# Mutating a nanobody against a peptidyl-prolyl isomerase

A lone cysteine, in a loop among lysines and arginines, marked the site studied here on a peptidyl-prolyl cis-trans isomerase, an enzyme that rotates the peptide bond preceding proline. The binder was a nanobody (VHH). All structures and outcomes below came from computation, and none was measured.

Target sequence: MSSSPSGLPSPWTIRYSRSKKREYFFNPENKQSQWEAPEGTDVSKLKEYMIKNPLKVRCLHLLIKHKDSRRPASHRSENITVTKEEAIEELKRYEEELKKDPSKFEELAKERSDCSSFKRGGDLGFFGKGEMQPSFEEVGFALKVNEISDIVESDSGFHLIKRVA

Starting nanobody: QVQLVESGGGMVQPGGSLRLSCAASGFTFSYYDMSWVRRAPGKGPEWVSTIDGYYGTTDYADSVKGRFTISRDNAKNTLYLQMNSLKPEDTALYYCAKIGNEASPNRSYWGQGTQVTVSS

Predicted starting complex, target first:
Amino acid sequence: MSSSPSGLPSPWTIRYSRSKKREYFFNPENKQSQWEAPEGTDVSKLKEYMIKNPLKVRCLHLLIKHKDSRRPASHRSENITVTKEEAIEELKRYEEELKKDPSKFEELAKERSDCSSFKRGGDLGFFGKGEMQPSFEEVGFALKVNEISDIVESDSGFHLIKRVA
Amino acid sequence: QVQLVESGGGMVQPGGSLRLSCAASGFTFSYYDMSWVRRAPGKGPEWVSTIDGYYGTTDYADSVKGRFTISRDNAKNTLYLQMNSLKPEDTALYYCAKIGNEASPNRSYWGQGTQVTVSS
Repeated sequence: MSSSPSGLPSPWTIRYSRSKKREYFFNPENKQSQWEAPEGTDVSKLKEYMIKNPLKVRCLHLLIKHKDSRRPASHRSENITVTKEEAIEELKRYEEELKKDPSKFEELAKERSDCSSFKRGGDLGFFGKGEMQPSFEEVGFALKVNEISDIVESDSGFHLIKRVA
Repeated sequence: QVQLVESGGGMVQPGGSLRLSCAASGFTFSYYDMSWVRRAPGKGPEWVSTIDGYYGTTDYADSVKGRFTISRDNAKNTLYLQMNSLKPEDTALYYCAKIGNEASPNRSYWGQGTQVTVSS
């Protein structure tokens, strides 16, 4: 039976070990767990499945806040007064610039982002499910490596998100 | 997942000193600002101090300025609070906190706390 999308033999699943910071394999019927893929695994399918279904991703983001943001302040300003419309319009200009030269993402984030991650070019490091706010998480996990998102709205403001791993 | 384990609390007389430690794991420590927050008996949480993850810039509540020093060792994933000239009003449960960023604004994480008791 090779219909499993993960390539794992039924009933094996893939899980993440928080203590070892790596994937492991788990059989929920007998509670067996192991670090190696079980016998009968379609290795090519498993690799493809893990690429399409990452347990953790690493993203950069560039945030523009506005007057209606959850906290309309940042290292750039104690009181942010730009409207949602002004914030979107500014972020669209960066989106167009990044379409021409995606390598500028970190530089633009350092110069303009209203998030404290600006110090690292917007780099948030690796995160798993449940660690970021839902609108951010959903987009981050859907991106391919090196892909930059469309503009994403959250309670924090408007984001461009780039997945880097 | 995120784990923060505080230690170094205890009982001390007024004017004494203590050094708190917080061992951090489950996240890239240097990417996050870290804080000490305290909770005195019958009161809500009170911010004590914050240290920037990248530049190491520090900030303090007025009630502790000049007496407390926050520091961090990014290589050891450890946050510290040196507390000098302790007063009875410093009696509290002290928590280490990972401060959320704008992608995770409601995701501040706290440890279990370490008790500091200042009494004669």

Residues were numbered sequentially along each chain, not by an antibody scheme. Every mutation lay in one of the nanobody's binding loops, CDR1 to CDR3.

## 1. E102→W

In CDR3, binder E102 formed salt bridges with target K65 and R71, lay against L63, K65 and C115, and hydrogen-bonded to Q133 and S156. The tryptophan mutant greatly underperformed the starting design in silico. It had no reliable pose, probably because a bulky, neutral ring could not replace a carboxylate held between positive charges.

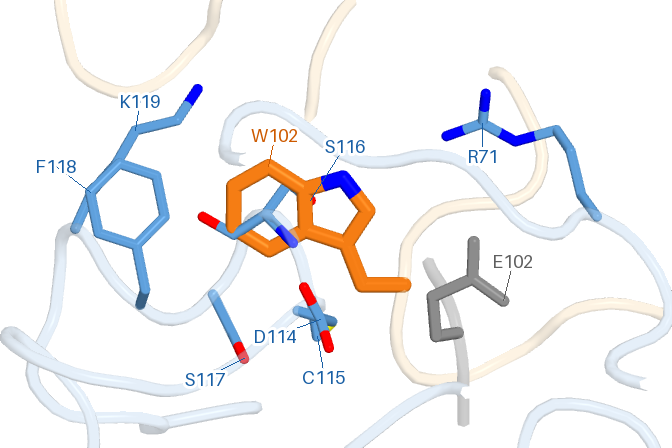
E102→W is overlaid on the earlier pose, with the old side chain gray, the new one orange and target residues, including R71, D114 and C115, blue. The close-ups each come from a single predicted structure, whose polar contacts are dashed; the description keeps to bonds found in a majority of the models.

## 2. E102→R

Arginine reversed the charge of the glutamate that paired with target K65 and R71. In silico, this mutant underperformed the starting design by a wide margin. No dependable placement emerged. Repulsion may have added to the cost of losing the salt bridges.

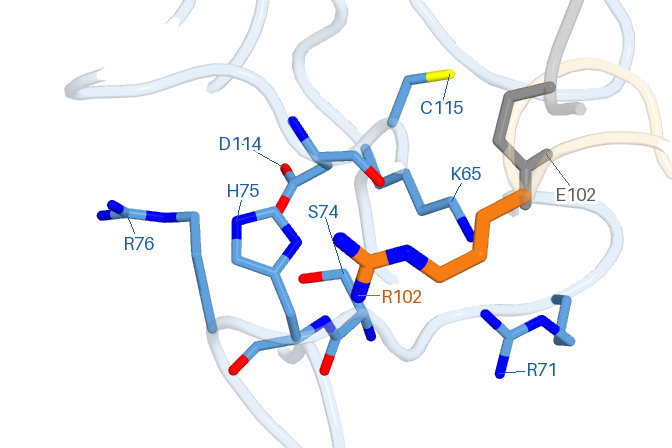
E102→R is overlaid on the earlier pose near target K65, R71 and R76.

## 3. P105→R

Binder P105, also in CDR3, rested against target R70 and Q133. With arginine there, the mutant outperformed the starting design in silico and became the best design so far.

R105 formed a salt bridge with target E137, hydrogen-bonded to the backbones of G130, E131 and M132, and lay against M132 and P134. The long side chain apparently reached polar partners unavailable to proline, which also lacks a backbone NH to donate. Those gains seemed to outweigh the lost packing of binder S104 on target M132 and binder R107 on target E131.

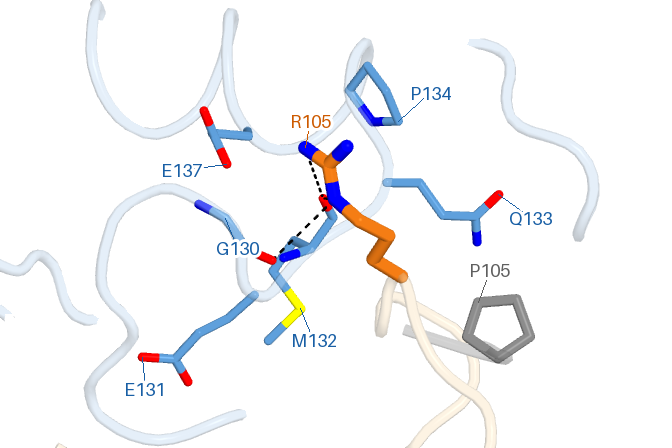
P105→R is shown near target G130, M132 and E137, with the old binder overlaid on the new pose.

## 4. S104→H

With R105 carried forward, its CDR3 neighbor S104 hydrogen-bonded through its backbone to target R70. The histidine mutant underperformed the best design so far in silico. H104 kept that bond and added contact with target E131 and M132, but binder N101 lost its packing on target L124. Accommodating the ring may have disturbed the loop.

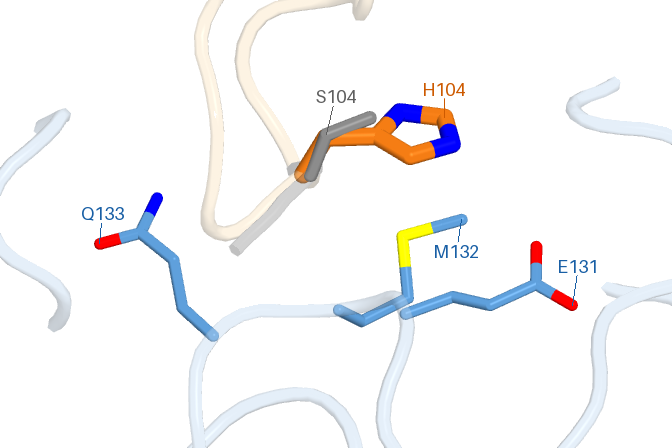
S104→H is shown beside target E131, M132 and Q133.

## 5. Y31→W

In CDR1, binder Y31 hydrogen-bonded to target R58 and D123 and nestled against R120, D123, L124 and G125. Tryptophan here underperformed heavily in silico. The pose shifted, and W31 only grazed target L124 and F126, although binder R105 gained contact with target E131. The larger ring probably could not reproduce tyrosine's hydrogen bonds.

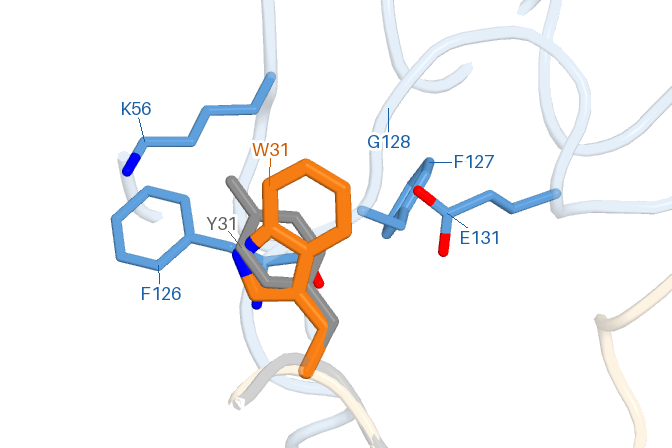
Y31→W is shown near target F126, F127 and G128, with the old binder overlaid on the new pose.

## 6. A103→R

Binder A103 in CDR3 touched target F136 and shared a backbone hydrogen bond with Q133. Its arginine mutant fell far short of the best design so far in silico. No trustworthy pose was found, suggesting that a long, charged side chain did not fit where the backbones came so close.

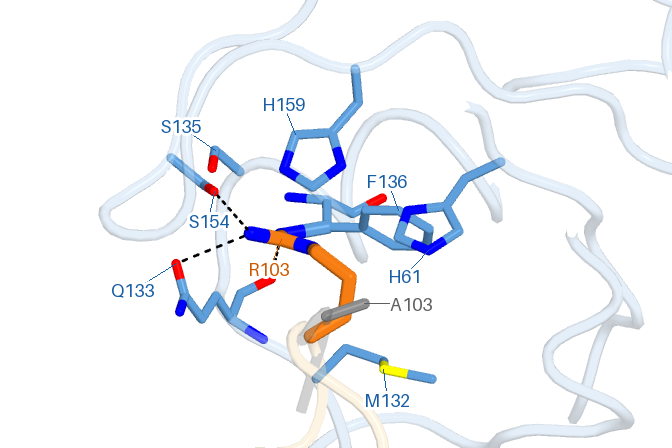
A103→R is shown among target H61, Q133, F136 and H159.

## 7. K98→N

At the base of CDR3, binder K98 only brushed target E131. Changing it to asparagine made the design underperform severely in silico. N98 had no stable target contact, and the pose moved. Binder Y31 lost its packing on target R120 and its hydrogen bond to D123, while binder Y54 came away from target K119. The lysine may have helped position the loops.

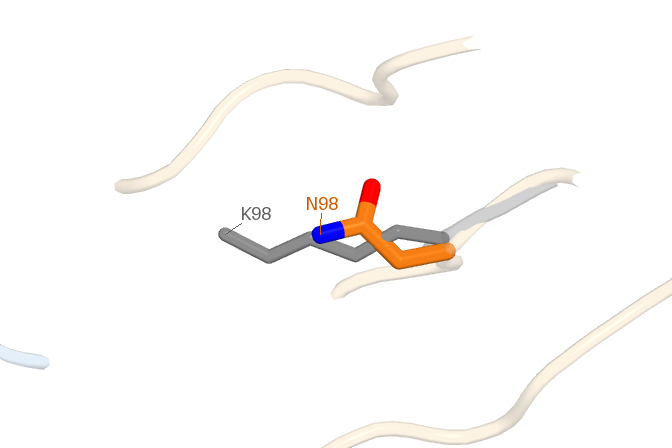
K98→N is shown with the old binder overlaid on the new pose and no target residue close enough to draw.

## 8. Y31→K

Lysine replaced the CDR1 tyrosine that bonded to target R58 and D123. This mutant greatly underperformed in silico and could not be placed with confidence. Losing the ring and hydroxyl was the likely cause, perhaps compounded by a positive charge near target R58 and R120.

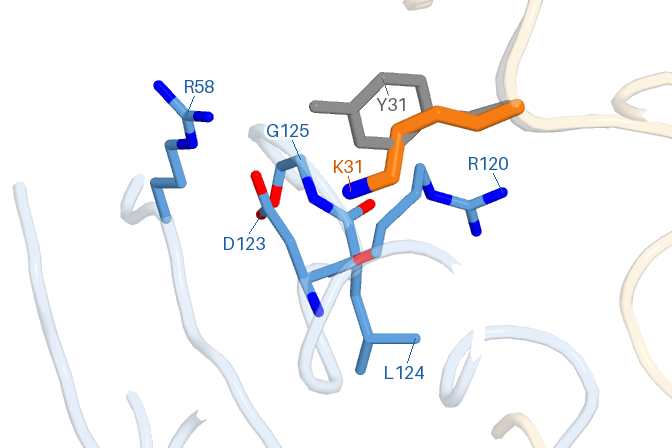
Y31→K is overlaid on the earlier pose near target R58, R120 and D123.

## 9. K98→Y

Binder K98, with its glancing contact to target E131, next became tyrosine. The result underperformed the best design so far in silico. Y98 found no lasting partner, though binder N101 gained a backbone hydrogen bond to target R70. The contacts did not explain the decline, but both replacements of K98 removed a positive charge that may have mattered.

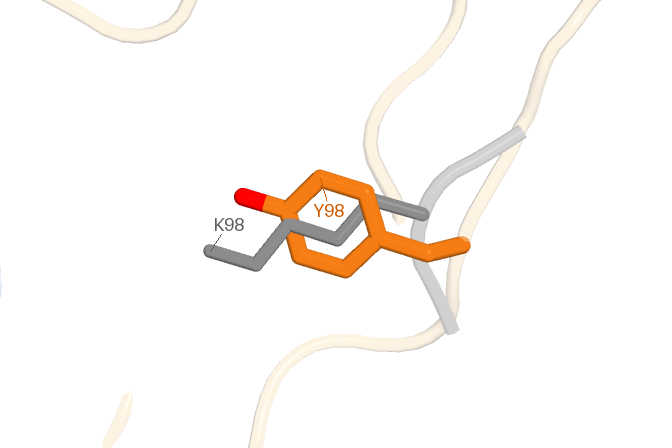
K98→Y is shown with the old binder overlaid on the new pose and no target residue within drawing distance.

## 10. Y54→F

In CDR2, binder Y54 lay against target K119 and R120, and phenylalanine removed only its hydroxyl. The mutant roughly matched the best design so far in silico and was not kept. F54 touched the same residues, suggesting that the ring supplied the contact and the hydroxyl added little.

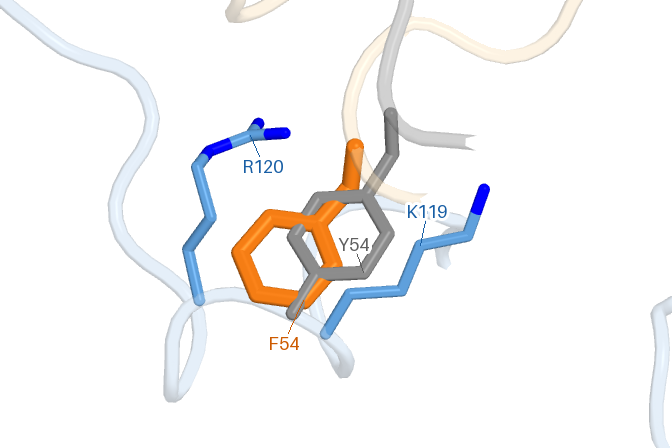
Y54→F is shown beside target K119 and R120.

## 11. G53→D

Binder G53, next door in CDR2, had no consistent contact with the target. Aspartate outperformed it in silico, and this mutant, still carrying R105, became the best design so far.

D53 formed salt bridges with target K119 and R120. Elsewhere, binder S30 regained a backbone hydrogen bond to target R120 seen in the starting design, and binder R107 settled against target R70. The likeliest benefit was a negative charge within reach of adjacent basic side chains, where glycine had offered none.

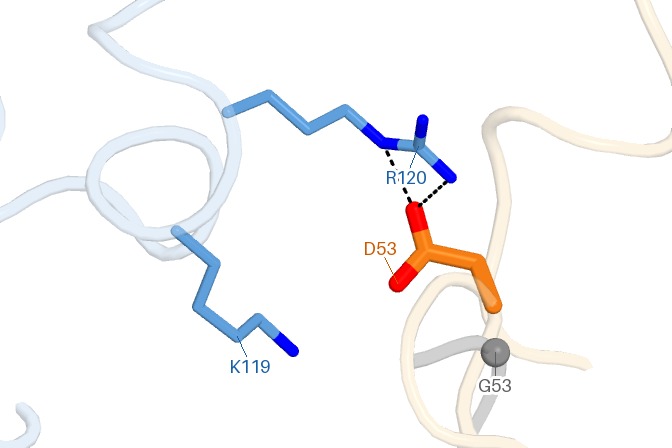
G53→D is shown beside target K119 and R120.

## 12. S104→H

With D53 now present, histidine again replaced binder S104, whose backbone bonded to target R70. It underperformed the best design so far in silico. H104 preserved that bond and touched target E131 and M132. Binder D33 also gained a salt bridge to target K119, and binder R105 met target E131. These added contacts left the decline unexplained, though both histidine mutants suggested that serine better suited the loop.

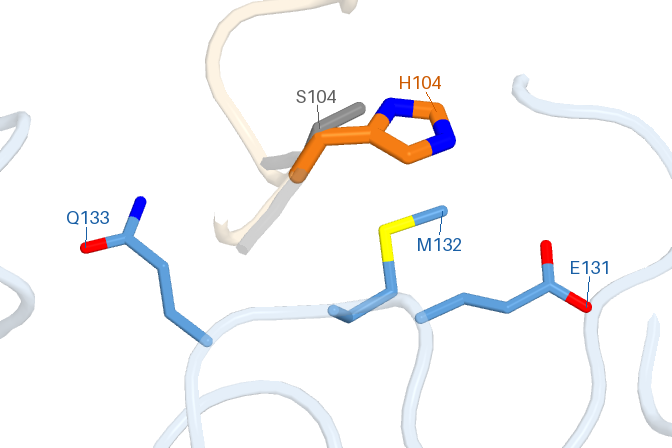
S104→H is shown near target E131, M132 and Q133.

## 13. Y31→W

Tryptophan was also tried in the D53 design, replacing binder Y31, the partner of target R58 and D123. In silico, the mutant underperformed by a large margin. This time W31 packed against target R120, L124 and G125, but tyrosine's hydrogen bonds were absent, and binder S30 and Y54 lost their contacts with target R120. Aromatic packing alone appeared insufficient here.

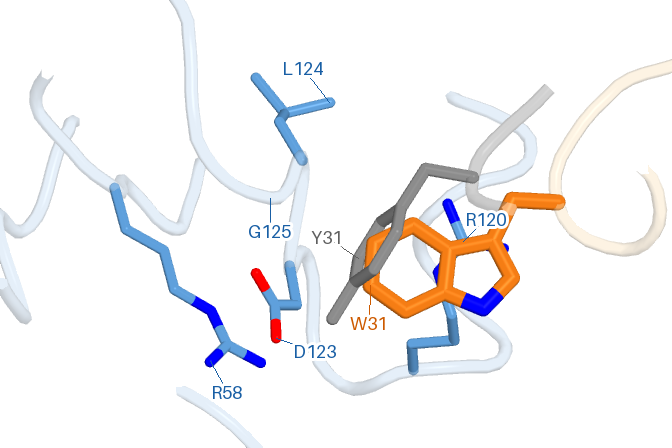
Y31→W is shown among target R58, R120, D123 and L124.

## 14. N106→D

Binder N106 in CDR3 made no persistent target contact. Its aspartate mutant underperformed in silico. D106 likewise had no steady partner, but binder R105 lost its hydrogen bond and packing with target G130, and binder S30 lost its bond to target R120. The new charge may have altered how the loop presented R105.

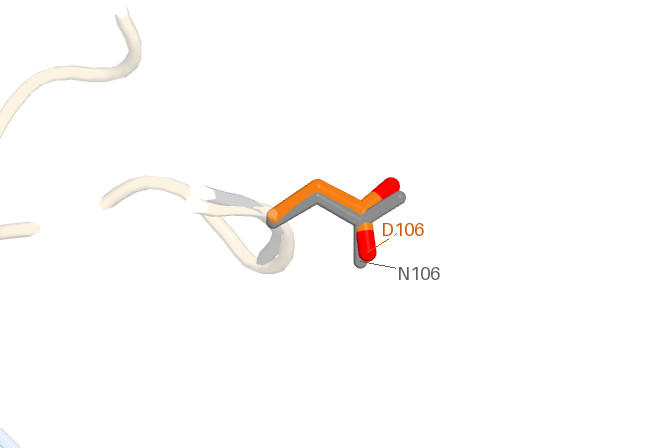
N106→D is shown with no target residue near enough to draw.

## 15. N101→L

In CDR3, binder N101 leaned on target L124. Leucine, similar in size but nonpolar, greatly underperformed it in silico.

L101 still touched target L124. New backbone hydrogen bonds joined binder Y31 to target R120 and binder E102 to target R70, while binder S30 and Y54 lost their contacts with target R120. These exchanges did not clearly explain so large a drop. Asparagine's polar amide may have supported the loop's shape.

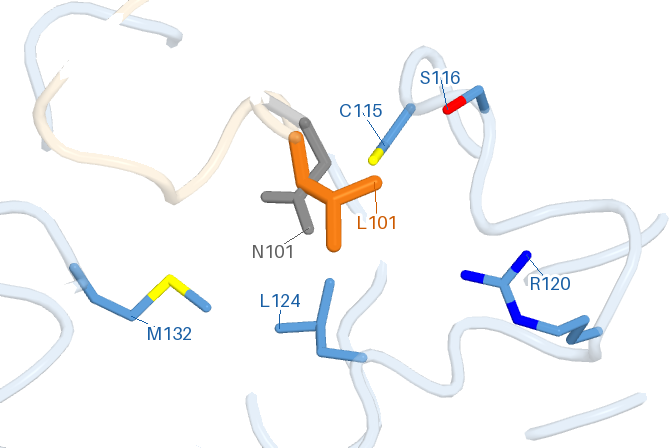
N101→L is shown near target C115, R120, L124 and M132.

## 16. E102→V

Short, branched valine replaced binder E102, which bridged target K65 and R71 and hydrogen-bonded to S156. The mutant severely underperformed the best design so far in silico and yielded no credible pose. Aromatic, positive and small nonpolar replacements had all fared alike, pointing to loss of the carboxylate as the shared cause.

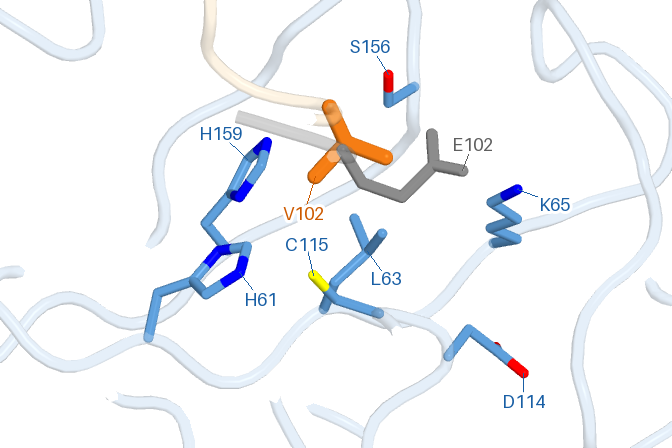
E102→V is shown among target L63, K65, C115 and S156.

## 17. A103→Y

Tyrosine replaced binder A103, which sat against target F136 and paired with the backbone of Q133. This mutant underperformed sharply in silico, with no convincing placement on the target. Tyrosine and arginine differ in chemistry but are both large, so crowding was the simplest inference.

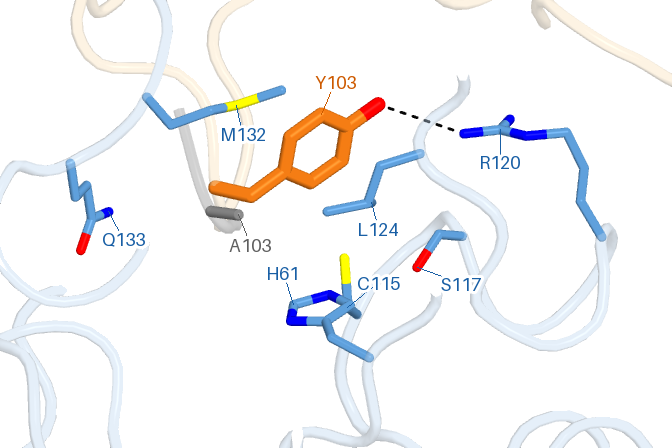
A103→Y is shown near target H61, L124, M132 and Q133.

## The final design and what the predictions favored

The overall best design carried P105→R + G53→D. It greatly outperformed the starting nanobody in silico, and its interface was predicted with moderate confidence.

Final nanobody: QVQLVESGGGMVQPGGSLRLSCAASGFTFSYYDMSWVRRAPGKGPEWVSTIDDYYGTTDYADSVKGRFTISRDNAKNTLYLQMNSLKPEDTALYYCAKIGNEASRNRSYWGQGTQVTVSS

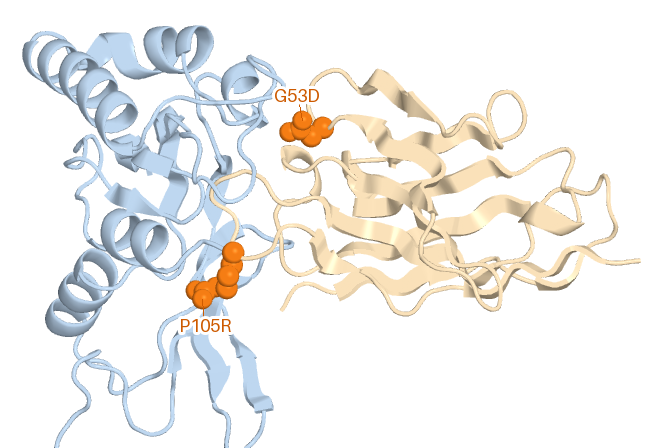
The final complex is shown with the target pale blue, the binder pale orange and the side chains that differ from the start as orange spheres.

The predictions favored a binder that matched the target's charges patch by patch: glutamate at 102 for target K65 and R71, aspartate at 53 for target K119 and R120, and arginine at 105 for target E137 and the nearby backbone. They also favored tyrosine at binder position 31, where it combined packing with hydrogen bonds to target R58 and D123. At binder position 54, tyrosine and phenylalanine served about equally well.

Within CDR3, the predictions favored keeping A103 and S104 small, retaining polar N101, and preserving K98 and N106 despite their scant contact with the target. They argued against removing the acid at 102, replacing the tyrosine at 31 or adding bulk at 103 and 104, even when a larger side chain touched more of the target.